Biochemist: The site on this dCTP deaminase, from a Euryarchaeota archaeon, mixes greasy side chains with charges and exposed backbone. How does a helical minibinder cover the first without leaving the polar groups unpartnered? Here are the sequences.

Target: MILGRRAVLELIESGDIRIDPFDSSALGPASYDVALGCKFRIFDRFEEFIDIRDDSFDPAVYGEVVDTGGGPIEILPGQLVLGITRERITLSNRVMGWISGRSRFARVGLLVHVSSNLIQPGVSNHQILEIVNLSPRPIRLWPGARIAQVVFEEVRGAEEGGADRRYFYQDSP

Starting binder: HRSSEEIAREMREYQRQLQEIMRQARRLIQRLQYLRRRLSDPGVTPEEQERLREEIREVWRNMYKLWQQYVEIDDEMEELQRQ

Modelled complex:
């Protein structure tokens, strides 16, 4: 069952949901609009194969992280970049989230997608965004744009305790 | 007035369609980068160059179709949210 605005605010007050930074104007009736952060991963080399042999594989070899410092990123026609949300979302074991790209940019050909739509209970993370320019025109995208939204749900049968458990720490795309 | 459960079910279906669009977009982008790289190889004959350029044009035709599908889903989701 999707949590409405009032339920989300109550869970923020109780510490079961933390959105950092929090902007009350971004909280709608059934969702929260998250903003694009300043860090991006850009892929400038493509090999025919990516060779994954064991757990020592380092994905950082296949892209460069750029911090725009608040300036825009240019996304060329047919380019995919990774971005990251500005907000860190922290959830207790009682709450999960679904994050999806906002489609308001569809008419200009900007597709924002979250490869892992599920925000697990007990995590404290930023979310990684896949950003694609489907149009034949370059797009300039500014940090702070509300490019994704989160829907929150209660977890039935959650473990008692209320202590947060971090699965991953994600500060970079 | 739709129930919250009906809205959630319909939104999940649109999210599945967006996931498919993103999957197709990744394939088209990977193919585009591969074709551009092949086109830059110094050993490519003029006949192969023209074949590669036609394949690139087809990638862009499919990109446009995918973009229009994305716009259609956006229109449907916006309509659902107004209800």
């Amino acid at each position: 069952m999707i949590l409405g605005r009032r339920a989300v605010l109550e869970l923020i007050e109780s510490g079961d949901i933390r959105i950092d930074p929090f902007d009350s104007s971004a909280l709608g009736p059934a969702s929260y609009d998250v903003a694009l952060g300043c860090k991006f991963r850009i892929f400038d080399r493509f090999e025919e194969f990516i060779d994954i042999r064991d757990d020592s594989f380092d994905p950082a070899v296949y892209g460069e992280v750029v911090d725009t410092g608040g300036g825009p990123i240019e996304i060329l026609p047919g380019q995919l970049v990774l971005g990251i949300t500005r907000e860190r979302i922290t959830l207790s074991n009682r709450v999960m989230g679904w994050i999806s790209g906002r489609s308001r940019f569809a008419r200009v050909g900007l597709l924002v997608h979250v490869s892992s739509n599920l925000i697990q209970p007990g995590v404290s993370n930023h979310q990684i965004l896949e950003i694609v320019n489907l149009s034949p025109r370059p797009i300039r995208l500014w940090p702070g744009a509300r490019i994704a939204q989160v829907v929150f749900e209660e977890v039935r049968g959650a473990e008692e305790g209320g202590a947060d458990r971090r699965y991953f720490y994600q500060d970079s795309p | 007035h739709r129930s919250s459960e009906e809205i959630a079910r319909e939104m999940r279906e649109y999210q599945r369609q967006l996931q498919e669009i993103m999957r197709q977009a990744r394939r088209l982008i990977q193919r585009l980068q591969y074709l551009r790289r092949r086109l830059s190889d110094p050993g490519v004959t003029p006949e192969e160059q023209e074949r590669l350029r036609e394949e690139i044009r087809e990638v862009w035709r499919n990109m446009y179709k995918l973009w229009q599908q994305y716009v259609e889903i956006d229109d449907e989701m916006e309509e659902l949210q107004r209800q």

Structural biologist: It lays two helices across the site, and every change is to the binder. The structures and effects described here are computed predictions, with no binding measurements behind them.

Biochemist: What does the first round, Arg26→Lys with Asp74→Glu, do?

Structural biologist: The calculation favors it, and both changes are carried forward. On helix 1, Lys26 keeps arginine's packing against target Leu80 and salt bridge to Glu130. On helix 2, Asp74 hydrogen-bonds to target Ser103, whereas the longer Glu74 reaches the backbone of Gly101, and binder Asp75 picks up Ser103. That extra reach may matter, though the two changes share the credit.

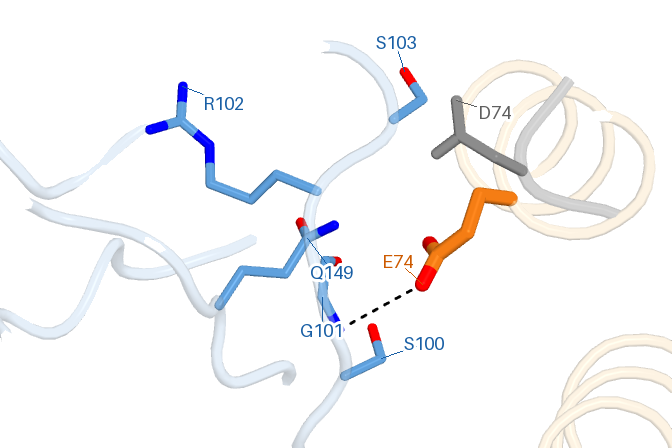
Asp74→Glu near target Gly101 and Ser103, with the old binder laid onto the new pose, the old side chain gray, the new one orange and target residues blue. In every panel, a dashed line is a polar contact in that particular model; the discussion ignores those that don't recur across predictions.

Biochemist: And Met63→Asp with Glu74→Phe?

Structural biologist: That pair is predicted to be harmful. Asp63, on helix 2, still touches target Leu134, but puts a charge against a hydrocarbon. Phe74 lies along the target's Gly101, Arg102, Ser103 and Ala106 without a hydrogen bond, and binder Asp75 and Glu78 lose bonds to Ser103. Either mismatch could be responsible.

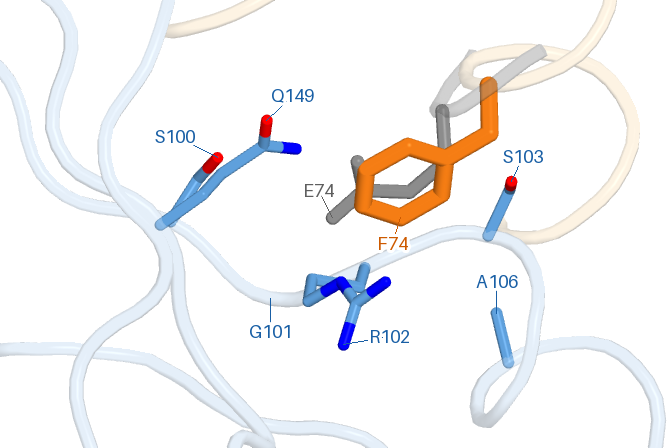
Glu74→Phe beside target Gly101, Arg102, Ser103 and Ala106.

Biochemist: What about Leu18→Arg and Gln33→Glu?

Structural biologist: They are strongly disfavored by the calculation. Both are on helix 1, where Leu18 only grazes target Ser100 and His113. Arg18 bonds to the target's Gly101 backbone while binder Glu74 loses its bond there, so the arginine may displace an existing partner. Glu33 gives up glutamine's contact with target Phe46, and binder Gln15 and Gln19 lose hydrogen bonds too.

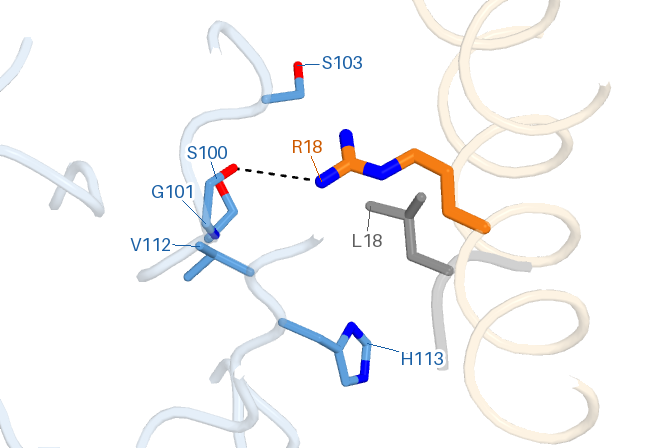
Leu18→Arg near target Ser100, Gly101 and His113.

Biochemist: How do Met11→Glu and Trp67→Asn fare?

Structural biologist: The prediction is that they are very harmful. Trp67, on helix 2, bonds to the backbone of target Ala106 and spreads over Arg107, Val108, Gly109, Leu134 and Ser135. Asn67 keeps the bond but none of the packing, suggesting that the bond alone is insufficient. On helix 1, Glu11 also retains little of methionine's contact with target Trp98.

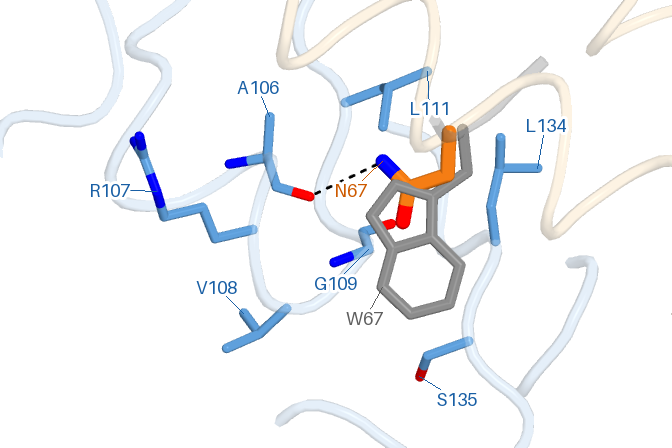
Trp67→Asn among target Ala106, Val108, Gly109 and Leu134.

Biochemist: Next, Ile29→Phe with Met63→Tyr?

Structural biologist: The calculation strongly disfavors these, and cannot place the binder reliably. In the best design so far, Ile29 on helix 1 fits against target Gly78, Leu80 and Val132, and Met63 against Leu134. Two rings may crowd that patch, but this is only inference.

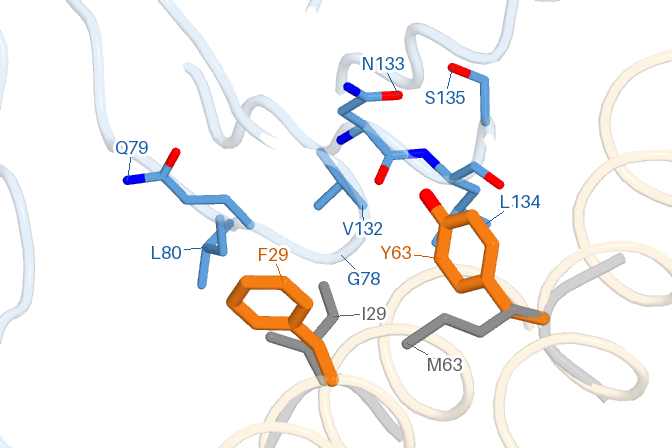
Ile29→Phe and Met63→Tyr near target Gly78, Val132 and Leu134, with the variant laid onto the earlier design's pose.

Biochemist: What happens with Gln33→Phe and Arg36→Phe?

Structural biologist: They are predicted to be very harmful. Toward the end of helix 1, Gln33 rests on target Phe46 and Arg36 brushes Pro77. Aromatic rings might seem good partners for those residues, yet no dependable pose emerges, and the light original contacts do not explain why.

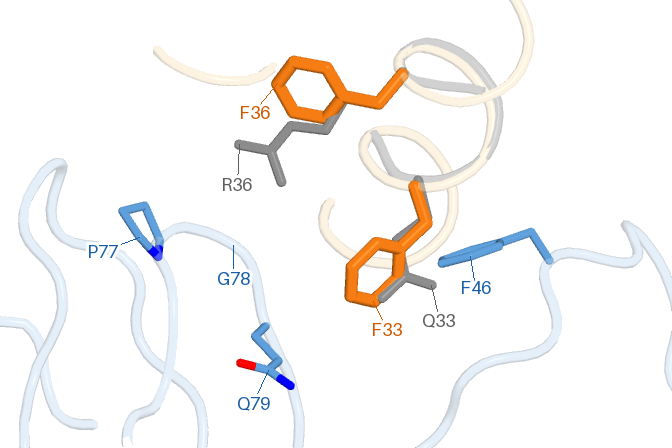
Gln33→Phe and Arg36→Phe near target Phe46 and Pro77, with the variant laid onto the earlier design's pose.

Biochemist: And Leu18→Gln with Ile29→Tyr?

Structural biologist: This round is heavily disfavored, with the binder's position left uncertain. Gln18 makes a marginal nonpolar contact residue polar, and Tyr29 puts a ring where isoleucine meets target Gly78, Leu80 and Val132. As with phenylalanine, limited room at position 29 is plausible, although neither ring appears without a second change.

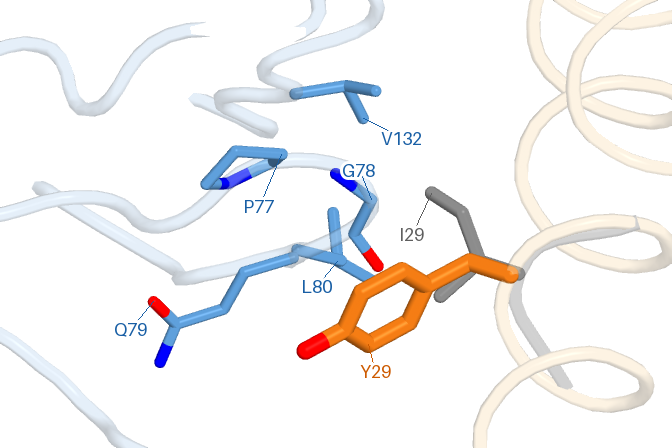
Ile29→Tyr near target Gly78, Leu80 and Val132, with the variant laid onto the earlier design's pose.

Biochemist: What comes of Arg36→Met and Trp67→Ile?

Structural biologist: A very harmful effect is predicted, and the model settles on no trustworthy arrangement. Arg36 has little target contact to lose, so I suspect position 67. Isoleucine is hydrophobic, but lacks both tryptophan's broad face and the ring NH that can bond to the target's Ala106 backbone.

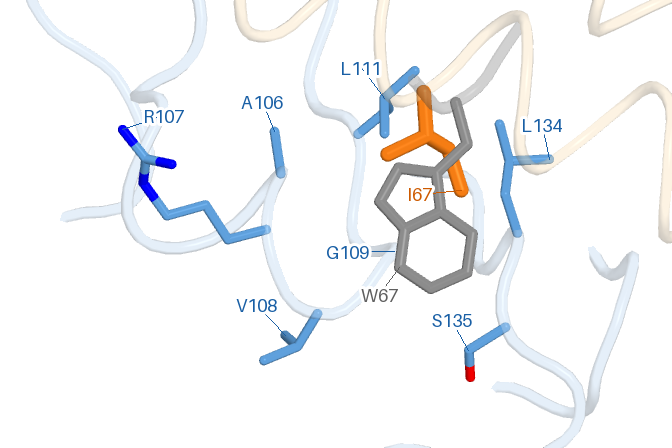
Trp67→Ile near target Ala106, Val108 and Leu134.

Biochemist: How about Lys26→Tyr with Trp60→Phe?

Structural biologist: The calculation disfavors them. Tyr26 hydrogen-bonds to target Glu130, but forfeits the salt bridge and the Leu80 packing. On helix 2, Trp60 covers target Pro77, Gly78 and Ser135, while the smaller Phe60 keeps only Pro77. Lost charge pairing and lost coverage could both contribute.

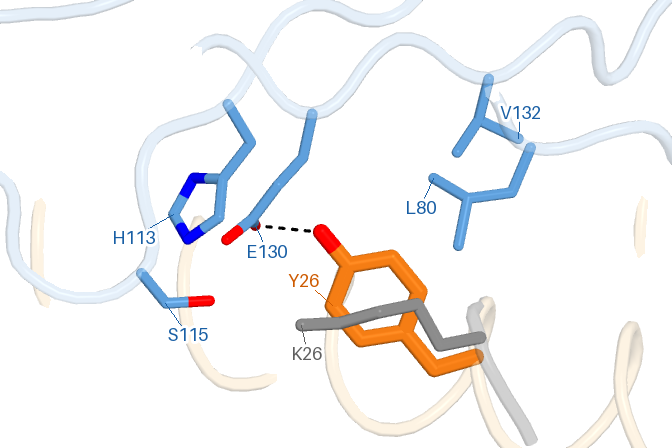
Lys26→Tyr near target Leu80 and Glu130.

Biochemist: And Gln19→Lys with Arg36→Lys?

Structural biologist: These are predicted to be harmless, but bring no gain and are not kept. Lys19 trades glutamine's bond to the target's Ser115 backbone for packing on His113, and Lys36 makes no lasting target contact. Neither original contact looks indispensable.

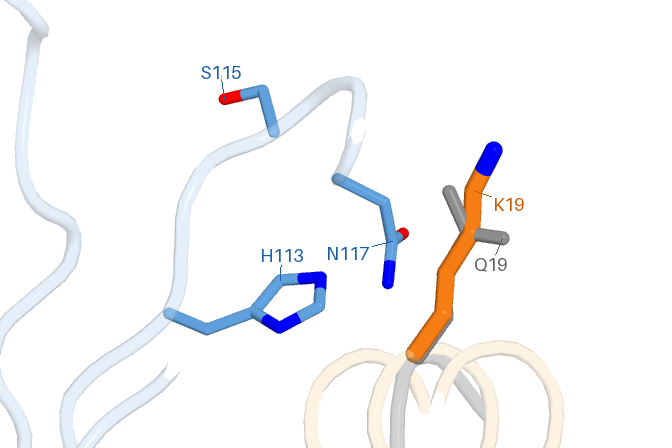
Gln19→Lys near target His113, Ser115 and Asn117.

Biochemist: What do Gln15→Ser and Trp67→Asp do?

Structural biologist: They are predicted to be very harmful. On helix 1, Gln15 lies against target Trp98 and bonds to Asn117, and the shorter serine hardly reaches either. Asp67 touches only target Leu111, losing all of tryptophan's contacts and bringing a charge to a largely nonpolar patch. Three smaller replacements now point to the value of Trp67, though each has a companion change.

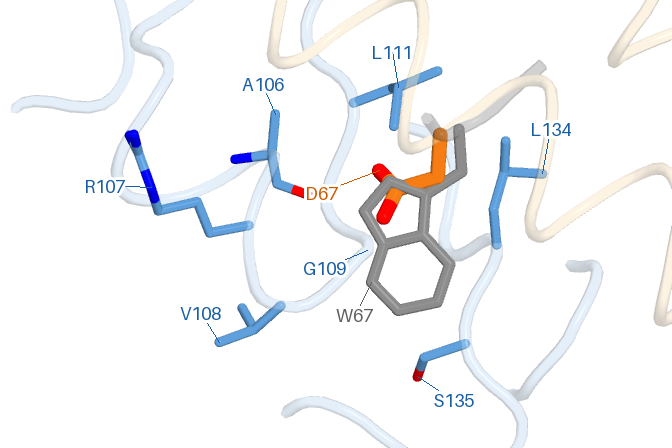
Trp67→Asp near target Ala106, Leu111 and Leu134.

Biochemist: Then Lys26→Phe with Leu32→Ile?

Structural biologist: The pair is strongly disfavored. Position 32, on helix 1, skims target Gly78 either way. Phe26 packs against target Leu80, His113, Glu130 and Val132, but offers the carboxylate neither a charge nor a hydrogen bond. Taken with tyrosine, this suggests that a positive partner for Glu130 matters more than broad contact.

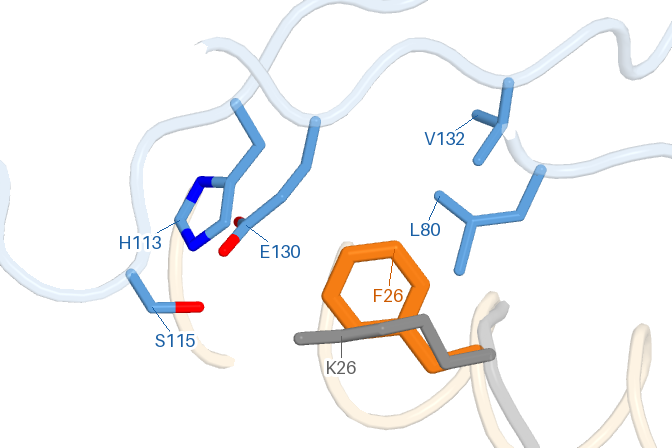
Lys26→Phe among target Leu80, His113, Glu130 and Val132.

Biochemist: What of Glu74→Asp with Gln81→Ile?

Structural biologist: The calculation disfavors this round. Asp74 still touches target Ser103 but falls short of the Gly101 backbone, and binder Asp75 loses its Ser103 bond. Position 81, at the end of helix 2, makes only faint contact before and after. This supports glutamate's length as useful, without proving it.

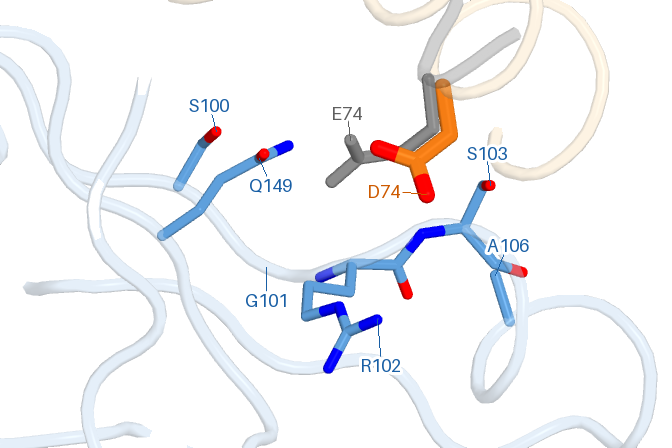
Glu74→Asp near target Gly101 and Ser103.

Biochemist: And Arg16→Val with Glu78→Ala?

Structural biologist: Harmless is the prediction, with no real difference, so the best design so far stands. Position 16, on helix 1, has no steady target partner in either form. On helix 2, Ala78 drops glutamate's hydrogen bonds to target Ser103 and Gln149. Binder Gln81 gains a bond to Gln149, which may compensate.

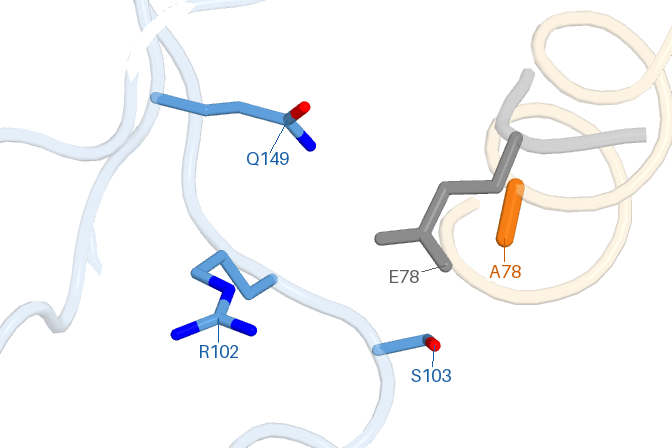
Glu78→Ala near target Ser103 and Gln149.

Biochemist: How do Ala25→Val and Glu72→Asp turn out?

Structural biologist: They are predicted to be helpful, and both are kept. On helix 1, alanine and valine each touch target Leu134, but valine offers more nonpolar surface. Binder Trp60 now also meets Leu134 and Trp67 meets Leu111, while Gln33 leaves target Phe46. Position 72, on helix 2, stays clear of the target, so snugger packing around Val25 is the likelier explanation, though it is not isolated.

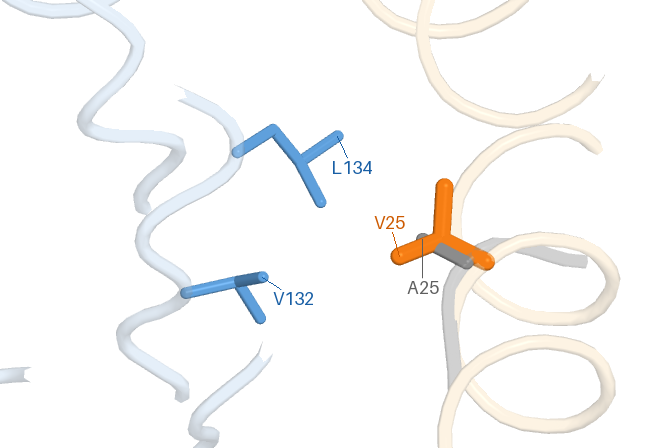
Ala25→Val beside target Val132 and Leu134.

Biochemist: Which design is best overall?

Structural biologist: The one carrying Ala25→Val, Arg26→Lys, Glu72→Asp and Asp74→Glu. The calculation favors it by a wide margin over the start and is confident in its interface.

Final binder: HRSSEEIAREMREYQRQLQEIMRQVKRLIQRLQYLRRRLSDPGVTPEEQERLREEIREVWRNMYKLWQQYVDIEDEMEELQRQ

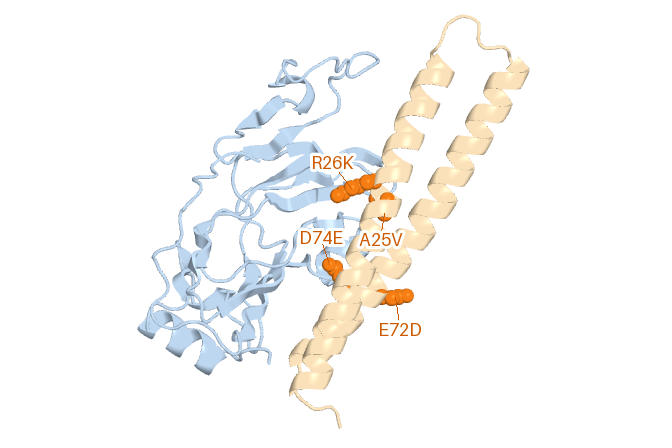
The whole final complex, with the target pale blue, the binder pale orange and side chains that differ from the start as orange spheres.

Biochemist: So what does this target want from a binder?

Structural biologist: The predictions favor a closely fitted nonpolar core. Binder Trp67 spans the target from the Ala106 backbone to Leu134, and Val25, Trp60 and Met63 also gather around Leu134. Binder Met22 and Ile29 cover target Val132, while Tyr70 covers Leu111.

Around that core, they favor polar side chains of suitable charge and length: lysine at binder position 26 for target Glu130, glutamate at 74 for the Gly101 backbone, Asp75 for Ser103 and Arg107, and Gln15 against Trp98. Binder positions 16, 19, 36 and 78 appear to tolerate some change.

With the caution that every change comes paired, the predictions argue against shrinking Trp67 or Trp60, putting rings at 26, 29 or 74, and placing charges against nonpolar patches or polar residues at 18.